# Edits to a minibinder against nucleoside 2-deoxyribosyltransferase

The target is nucleoside 2-deoxyribosyltransferase from Hyphomicrobiales.

Target sequence: MKSFLISPVRGVAEDRWSSVVERLMADGYAVYWPQRDTDQTDPIGFAICAQNAAAIAAADVVHVIWDGLSQGALFDLGVAFALGKKVVALDLPPGTSGKSFQNMVHFWEENGPAVLGTDPNPERQIVKLRQ

Starting binder: GQVLRNFAAMFAALFRADGDDDLADQVEELQRKLENGEMPHLDIFIELVMLARRYMFGDDPNPPPDDLQEFNEFFGGFALFFLADEEEERRRRQ

The two are predicted to dock like this:
């Protein structure tokens, strides 16, 4: 199975998430990890986005580590959700009482497969958002 | 059209679950128009983004800049694949 790993990169040690990649590989995933696998030589950044988007399209699962701050993570999540990919949160900020992107990501991680009809358990009910 | 169907389905479910039934009703009307070919796909996409904006920020004309940036990054991913999906569909018609 193929995984695309969304992770924060700014202000993080180069090897910060290597243990996560190792655990995913031990679970049987071929892991695409943009910090390692995306060619960063495009000065405009379009080729970087295209590589990541193609890798998301090829993935069976998108695993996400999001610190609530990374803008690149939100772009990649938008791609994943637009393509109807299964998203598995490894670490997300806790939900808030108001409307927030972490609340929406929590909702779609839990309910996306059922809403889009890709859930292997089709009787799973939609989980209400925390307010 | 698959990206639009995903967009609409996910946001209708989200708005309904959060108790925003008016917004959910409006998304469901856009879903009907999408399935019946009653409205151009670009117009449906724009309406869906505007409904998502109303969900996140209400009628605030000047949302906090950091929150607006998050909104734009997330919907940039949707926009990317919406445009790609529409281009592929246009090519198939030729």
């Amino acid at each position: 199975m193929k995984s695309f790993l969304i992770s924060p990169v700014r202000g993080v040690a180069e090897d910060r998430w290597s243990s996560v990649v190792e655990r995913l590989m031990a679970d049987g995933y071929a892991v695409y990890w943009p910090q390692r696998d995306t060619d960063q030589t495009d000065p405009i950044g379009f080729a970087i986005c295209a590589q990541n988007a193609a890798a998301i399209a090829a993935a069976d699962v998108v695993h996400v580590i999001w610190d609530g701050l990374s803008q690149g993570a939100l772009f990649d999540l938008g791609v994943a959700f637009a393509l109807g990919k299964k998203v598995v949160a490894l670490d997300l900020p806790p939900g808030t009482s108001g409307k927030s992107f972490q609340n929406m990501v929590h909702f779609w991680e839990e309910n996306g497969p059922a809403v889009l009809g890709t859930d292997p358990n089709p009787e799973r009910q939609i989980v209400k958002l925390r307010q | 059209g698959q990206v639009l169907r995903n967009f609409a389905a996910m946001f209708a479910a989200l708005f309904r679950a959060d108790g925003d039934d008016d917004l959910a009703d409006q998304v469901e009307e856009l879903q009907r128009k999408l399935e019946n070919g009653e409205m151009p796909h670009l117009d449906i996409f724009i309406e869906l983004v505007m409904l998502a904006r109303r969900y996140m920020f209400g009628d605030d004309p000047n949302p906090p800049p950091d929150d607006l940036q998050e909104f734009n990054e997330f919907f940039g991913g949707f926009a990317l694949f919406f445009l790609a999906d529409e281009e592929e569909e246009r090519r198939r018609r030729q």

All structures here are computed, and every effect on binding is a prediction rather than a measurement.

Trial 1. F11Q and F78A replace binder Phe11, which lies against target Met104 and Trp108, and binder Phe78, which covers target Gly78, Phe81 and Ala82. As modeled, the pair appears to leave binding unaffected, and the starting binder remains the working design. Gln11 has no lasting contact and Ala78 only grazes the target, but binder Val3 and Phe7 now reach target Ala82 and Phe81, which may compensate.

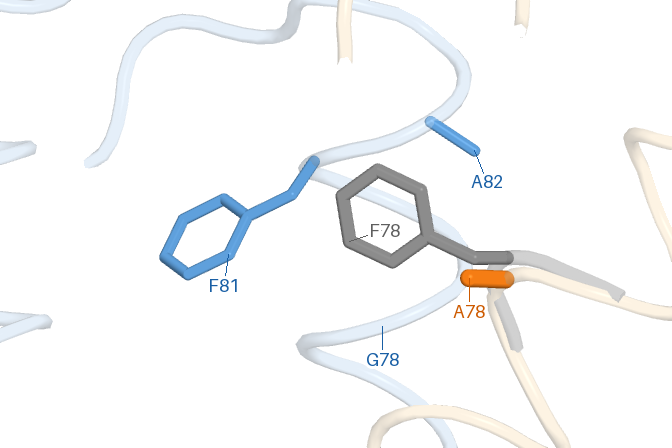
F78A beside target Gly78, Phe81 and Ala82, with the old side chain gray, the new one orange and target residues blue. These views use one predicted model apiece and draw its polar contacts as dashes; the description keeps to bonds found in a majority of the models.

Trial 2. F74K and F81L alter binder Phe74, which contacts target Leu77, Gly78, Phe81, Phe101 and Trp108, and binder Phe81, which contacts target Ala53, Val79 and Leu83. The predicted outcome is a loss of binding, and both edits are dropped. Lys74 reaches only target Leu74 and Phe101, and Leu81 only target Val79. Trading a ring for a charge in a hydrophobic pocket is a likely cost, though its share is not isolated.

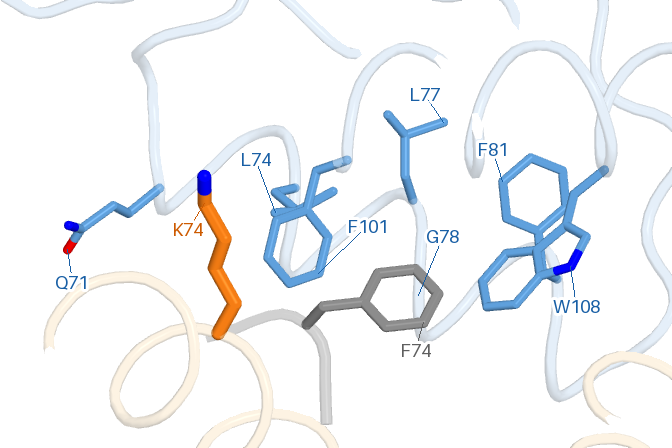
F74K among target Leu74, Leu77, Phe81, Phe101 and Trp108.

Trial 3. F74D and F81Y change the same two rings, centered on target Phe101 and Val79 respectively. Compared with the working design, they produce far looser predicted binding and are discarded. No reliable bound arrangement emerges, so the new contacts are unknown. Burying a carboxylate at binder position 74 would plausibly be expensive, although the tyrosine may contribute.

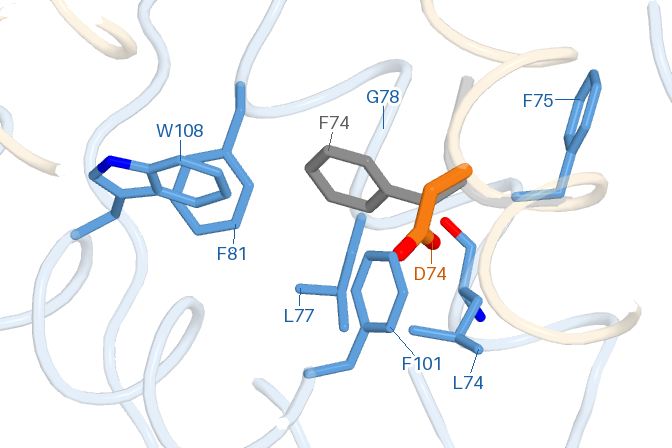
F74D overlaid on the working design's pose, near target Leu77, Phe81 and Phe101.

Trial 4. A13W and L14Q affect binder helix 1, where Ala13 touches target Phe107 and Val115, and Leu14 touches target Met104, Phe107, Trp108 and Leu129. The modeled pair appears to impair binding severely and is not kept. The binder cannot be placed with confidence. Tryptophan may crowd a tight site, glutamine may weaken a nonpolar patch, or both.

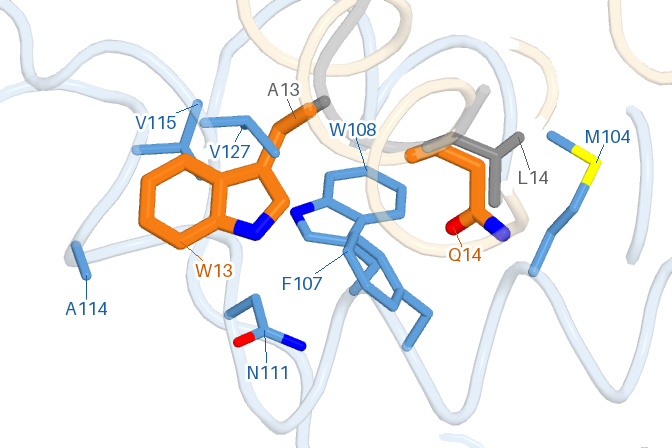
A13W and L14Q near target Met104, Phe107, Trp108 and Val115.

Trial 5. A13L enlarges the binder alanine facing target Phe107 and Val115, while L80K replaces a helix 4 leucine resting on target Phe75. The computed outcome is a loss of binding, so the working design stands. Both new residues keep the same partners, and the contacts offer no explanation. Crowding by Leu13 and the charge of Lys80 are both candidates.

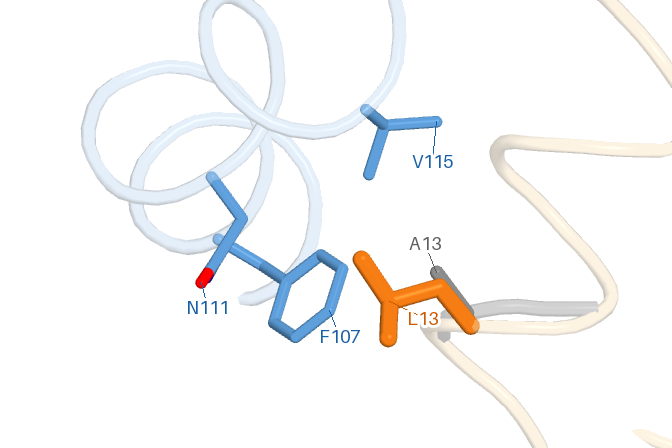
A13L beside target Phe107, Asn111 and Val115.

Trial 6. F11R replaces the binder ring against target Met104 and Trp108, and D18K replaces an aspartate that forms a salt bridge with target Lys99 and touches target Leu129. Relative to the working design, they produce much looser predicted binding and are rejected. There is no trustworthy complex to inspect. Arg11 would bring charge to a nonpolar surface, and Lys18 might repel target Lys99.

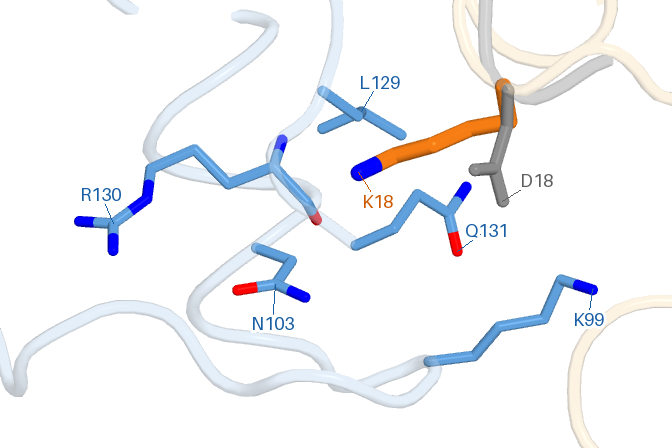
D18K overlaid on the working design's pose, near target Lys99, Leu129 and Arg130.

Trial 7. F7M changes binder Phe7 in helix 1, which has no persistent target contact, and E73T changes binder Glu73 in helix 4, which leans on target Gln71. In the model, these edits appear to enhance binding, and both enter the working design. Met7 still lacks a steady partner, whereas Thr73 hydrogen-bonds to target Gln71 and also touches target Leu74 and Phe75. Threonine's hydroxyl and methyl groups probably suit this partly polar surface, but an indirect effect of Met7 remains possible.

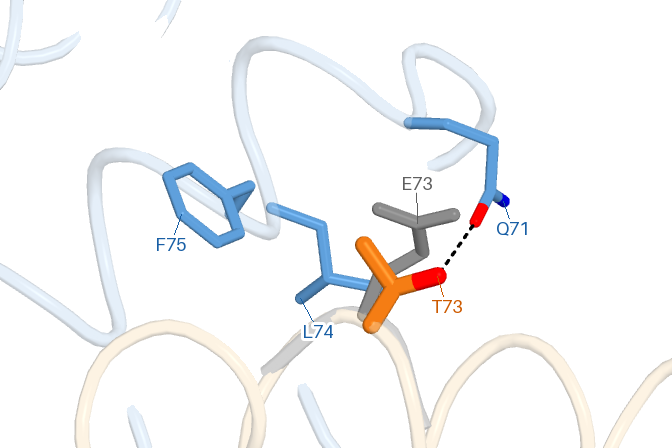
E73T beside target Gln71, Leu74 and Phe75.

Trial 8. E70V replaces binder Glu70, which lies along target Leu74 and Phe101 from helix 4. The expected outcome is a loss of binding, and Glu70 stays. Val70 touches the same two residues, leaving the cause unclear. Valine's low helix propensity or the missing negative charge could be responsible.

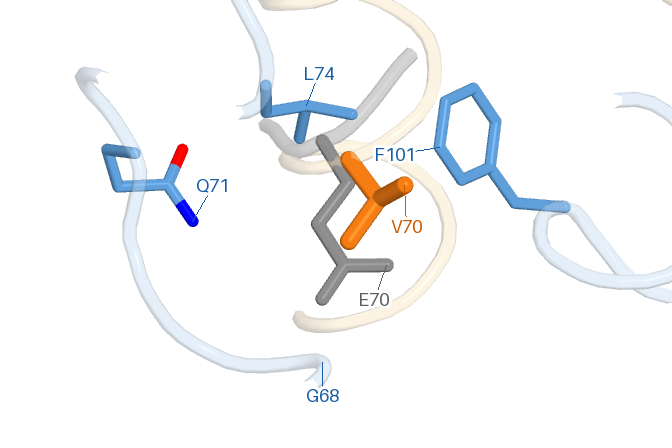
E70V near target Gln71, Leu74 and Phe101.

Trial 9. D67M alters binder Asp67, a helix 4 residue that just brushes target Phe101. Compared with the working design, it produces equivalent predicted binding and is not adopted. Met67 makes only glancing contact with target Lys99 and Phe101, suggesting a position too peripheral to matter much.

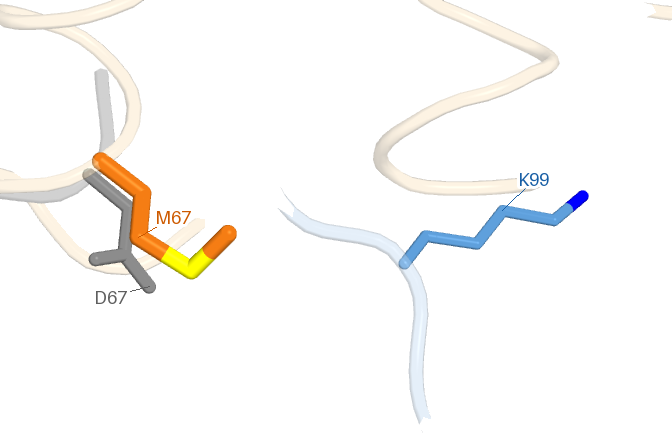
D67M near target Lys99.

Trial 10. F11M and F78A remove the binder rings that now meet target Trp108 and target Gly78, Phe81 and Ala82, respectively. The modeled combination appears to enhance binding and is carried forward. Met11 only skims target Phe81, and Ala78 sits on target Gly78. Binder Asn6 gains a hydrogen bond to the backbone of target Leu83, and binder Met7 reaches target Phe81, although some packing elsewhere is lost. Smaller side chains may let helix 1 settle differently. F78A also occurs in trial 1, but both its partner edit and the background differ, so neither edit alone earns the credit.

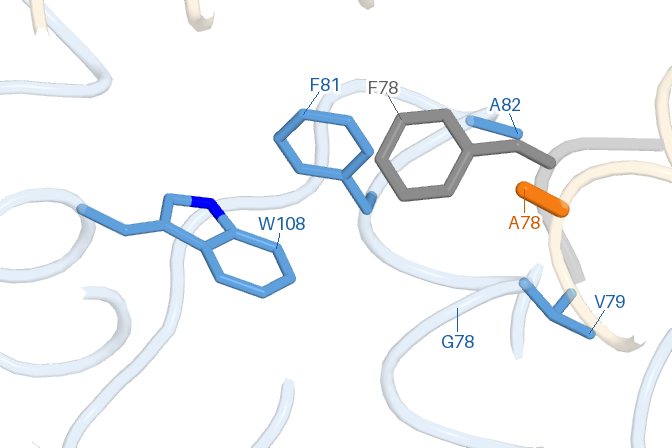
F78A among target Gly78, Val79, Phe81 and Ala82.

Trial 11. V3F changes binder Val3, next to target Ala82, and M10Y changes binder Met10, surrounded by target Phe81, Phe107, Trp108, Gly112, Val115 and Leu116. The predicted outcome is a large loss of binding, and neither is retained. Phe3 keeps its partner. Tyr10 hydrogen-bonds to target Trp108 but loses target Phe107 and Val115, while binder Asn6 loses its bonds to the target backbone. The added bulk probably displaces helix 1.

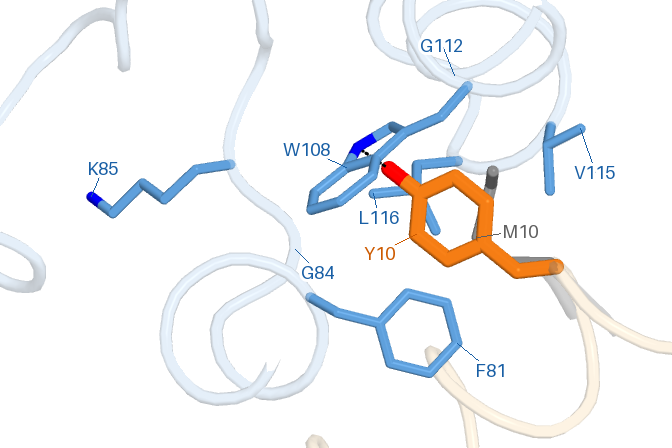
M10Y among target Phe81, Trp108, Gly112, Val115 and Leu116.

Trial 12. E70D shortens binder Glu70, now touching target Trp66, Leu74 and Phe101, and G76L adds a side chain at binder Gly76, on the fringe of target Phe75. As modeled, they appear to leave binding unaffected, and the working design is unchanged. Asp70 hydrogen-bonds to target Gln71 while giving up target Trp66, and Leu76 rests on target Phe75. These gains may simply balance the costs.

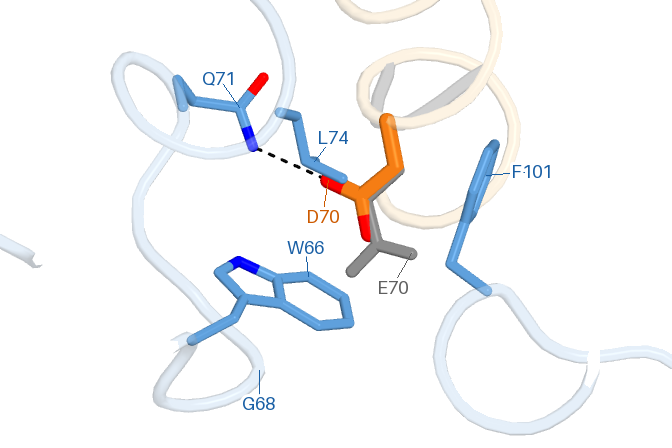
E70D near target Trp66, Gln71, Leu74 and Phe101.

Trial 13. N6Q lengthens binder Asn6, which hydrogen-bonds to the backbone of target Ala82 and Leu83, and D18K reverses the charge of binder Asp18, now paired with target Arg130. The computed outcome is a loss of binding, so both are set aside. Gln6 preserves the hydrogen bonds and adds target Leu116, while Lys18 finds no stable partner. The broken salt bridge is a plausible cause, though the edits are not tested separately.

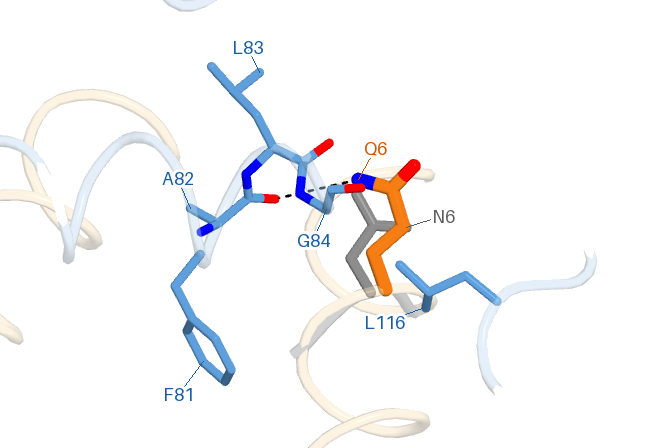
N6Q beside target Ala82, Leu83, Gly84 and Leu116.

Trial 14. D20Y replaces binder Asp20, a loop residue in a salt bridge with target Lys99. Against the working design, it produces equivalent predicted binding, and Asp20 remains. Tyr20 hydrogen-bonds to the same lysine and lies against it, which may make up for the lost ion pair.

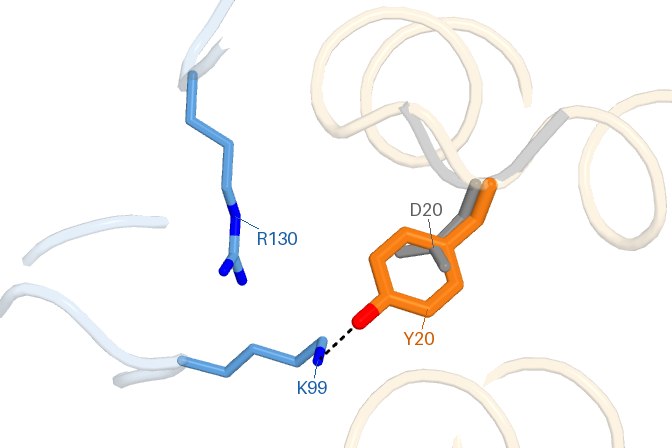
D20Y near target Lys99 and Arg130.

Trial 15. G77R changes binder Gly77 in helix 4, which lightly touches target Phe75, Gly78 and Val79. The modeled edit appears to impair binding greatly and is dropped. Arg77 presses against all three, while binder Gln69 and Thr73 lose their packing with target Gln71. A long charged side chain probably wedges apart helices that glycine allows to lie close.

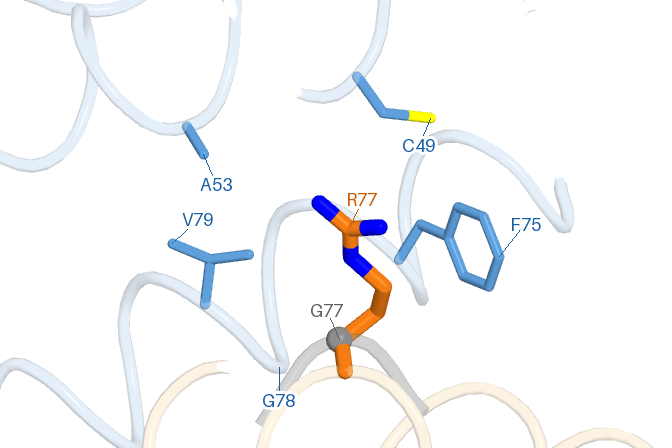
G77R facing target Phe75, Gly78 and Val79.

Trial 16. F71W enlarges binder Phe71, now in marginal contact with target Phe101, and F74N replaces the binder ring nestled among target Leu77, Gly78, Phe81, Phe101 and Met104. The predicted outcome is a large loss of binding, and both phenylalanines stay. Trp71 reaches target Met104. Asn74 hydrogen-bonds to the backbone of target Leu74 but keeps only Phe101 of the target pocket. As in trials 2 and 3, losing the ring at position 74 is a likely cause, though each case includes another edit.

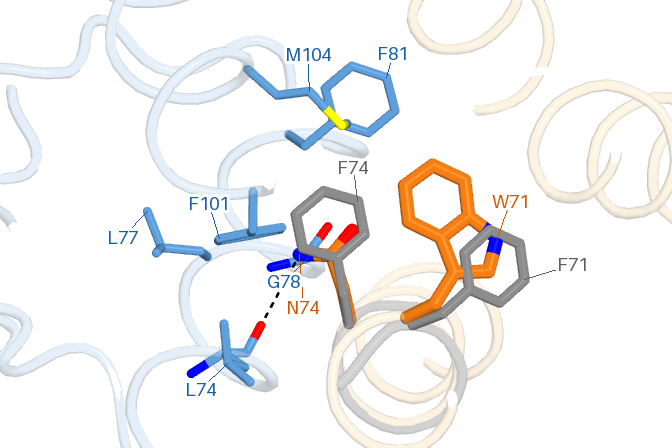
F74N and F71W near target Leu74, Phe81, Phe101 and Met104.

Trial 17. F81A trims binder Phe81, which now contacts target Ala57, Val79 and Leu83. Compared with the working design, it produces tighter predicted binding and is kept. Ala81 still touches target Val79 and Leu83. Binder Met7 gains target Ala82 and binder Phe74 gains target Leu74, while binder Glu70 loses target Trp66 and binder Ala78 loses target Gly78. Removing the ring may let the helices seat more comfortably.

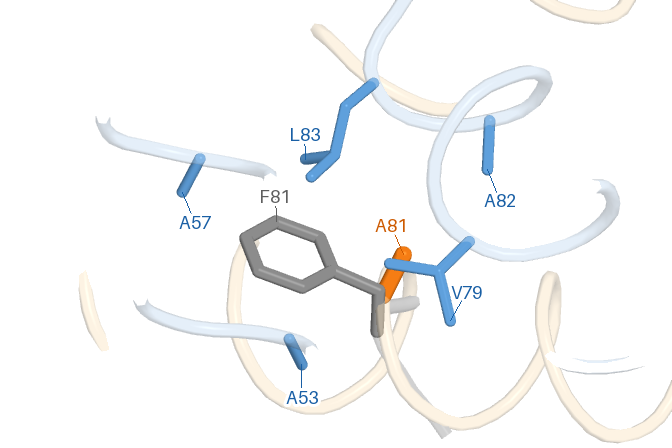
F81A beside target Ala57, Val79 and Leu83.

The best design overall carries F7M, F11M, E73T, F78A and F81A. It is predicted to bind far better than the starting binder, and its interface is modeled with confidence.

Final binder: GQVLRNMAAMMAALFRADGDDDLADQVEELQRKLENGEMPHLDIFIELVMLARRYMFGDDPNPPPDDLQEFNTFFGGAALAFLADEEEERRRRQ

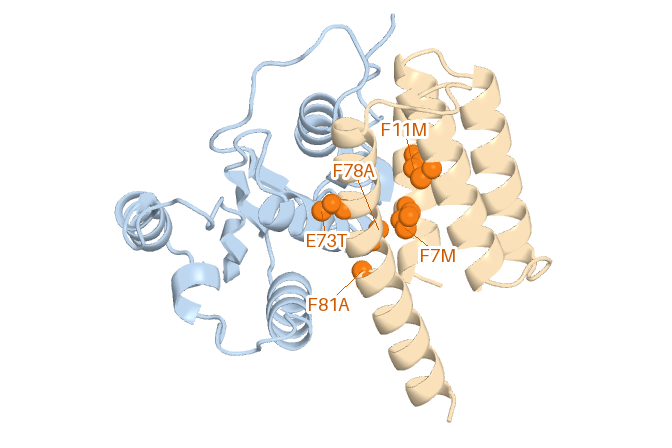
The final complex, with the target pale blue, the binder pale orange and side chains that differ from the start as orange spheres.

The predictions favor a binder that covers the target's hydrophobic helical surface with helices 1 and 4. An aromatic ring at binder position 74 fills the pocket around target Leu77, Phe81 and Phe101, and a flexible methionine at position 10 fits between target Phe81, Trp108 and Val115. Binder Ala13, Leu14, Met56 and Leu80 extend the nonpolar contact. Around these, the favored design has small residues at positions 77, 78 and 81 and methionines at 7 and 11, although of these only 77 and 81 are tested alone.

At the rim, the predictions favor binder Asn6 for bonding to the target backbone, Thr73 beside target Gln71, an acidic residue at position 70, and a partner for target Lys99 at position 20. They disfavor arginine at binder position 77 and valine at 70. On the evidence of paired edits, they also disfavor polar or charged residues at 74, extra bulk at 10 or 13, and positive charge at 18.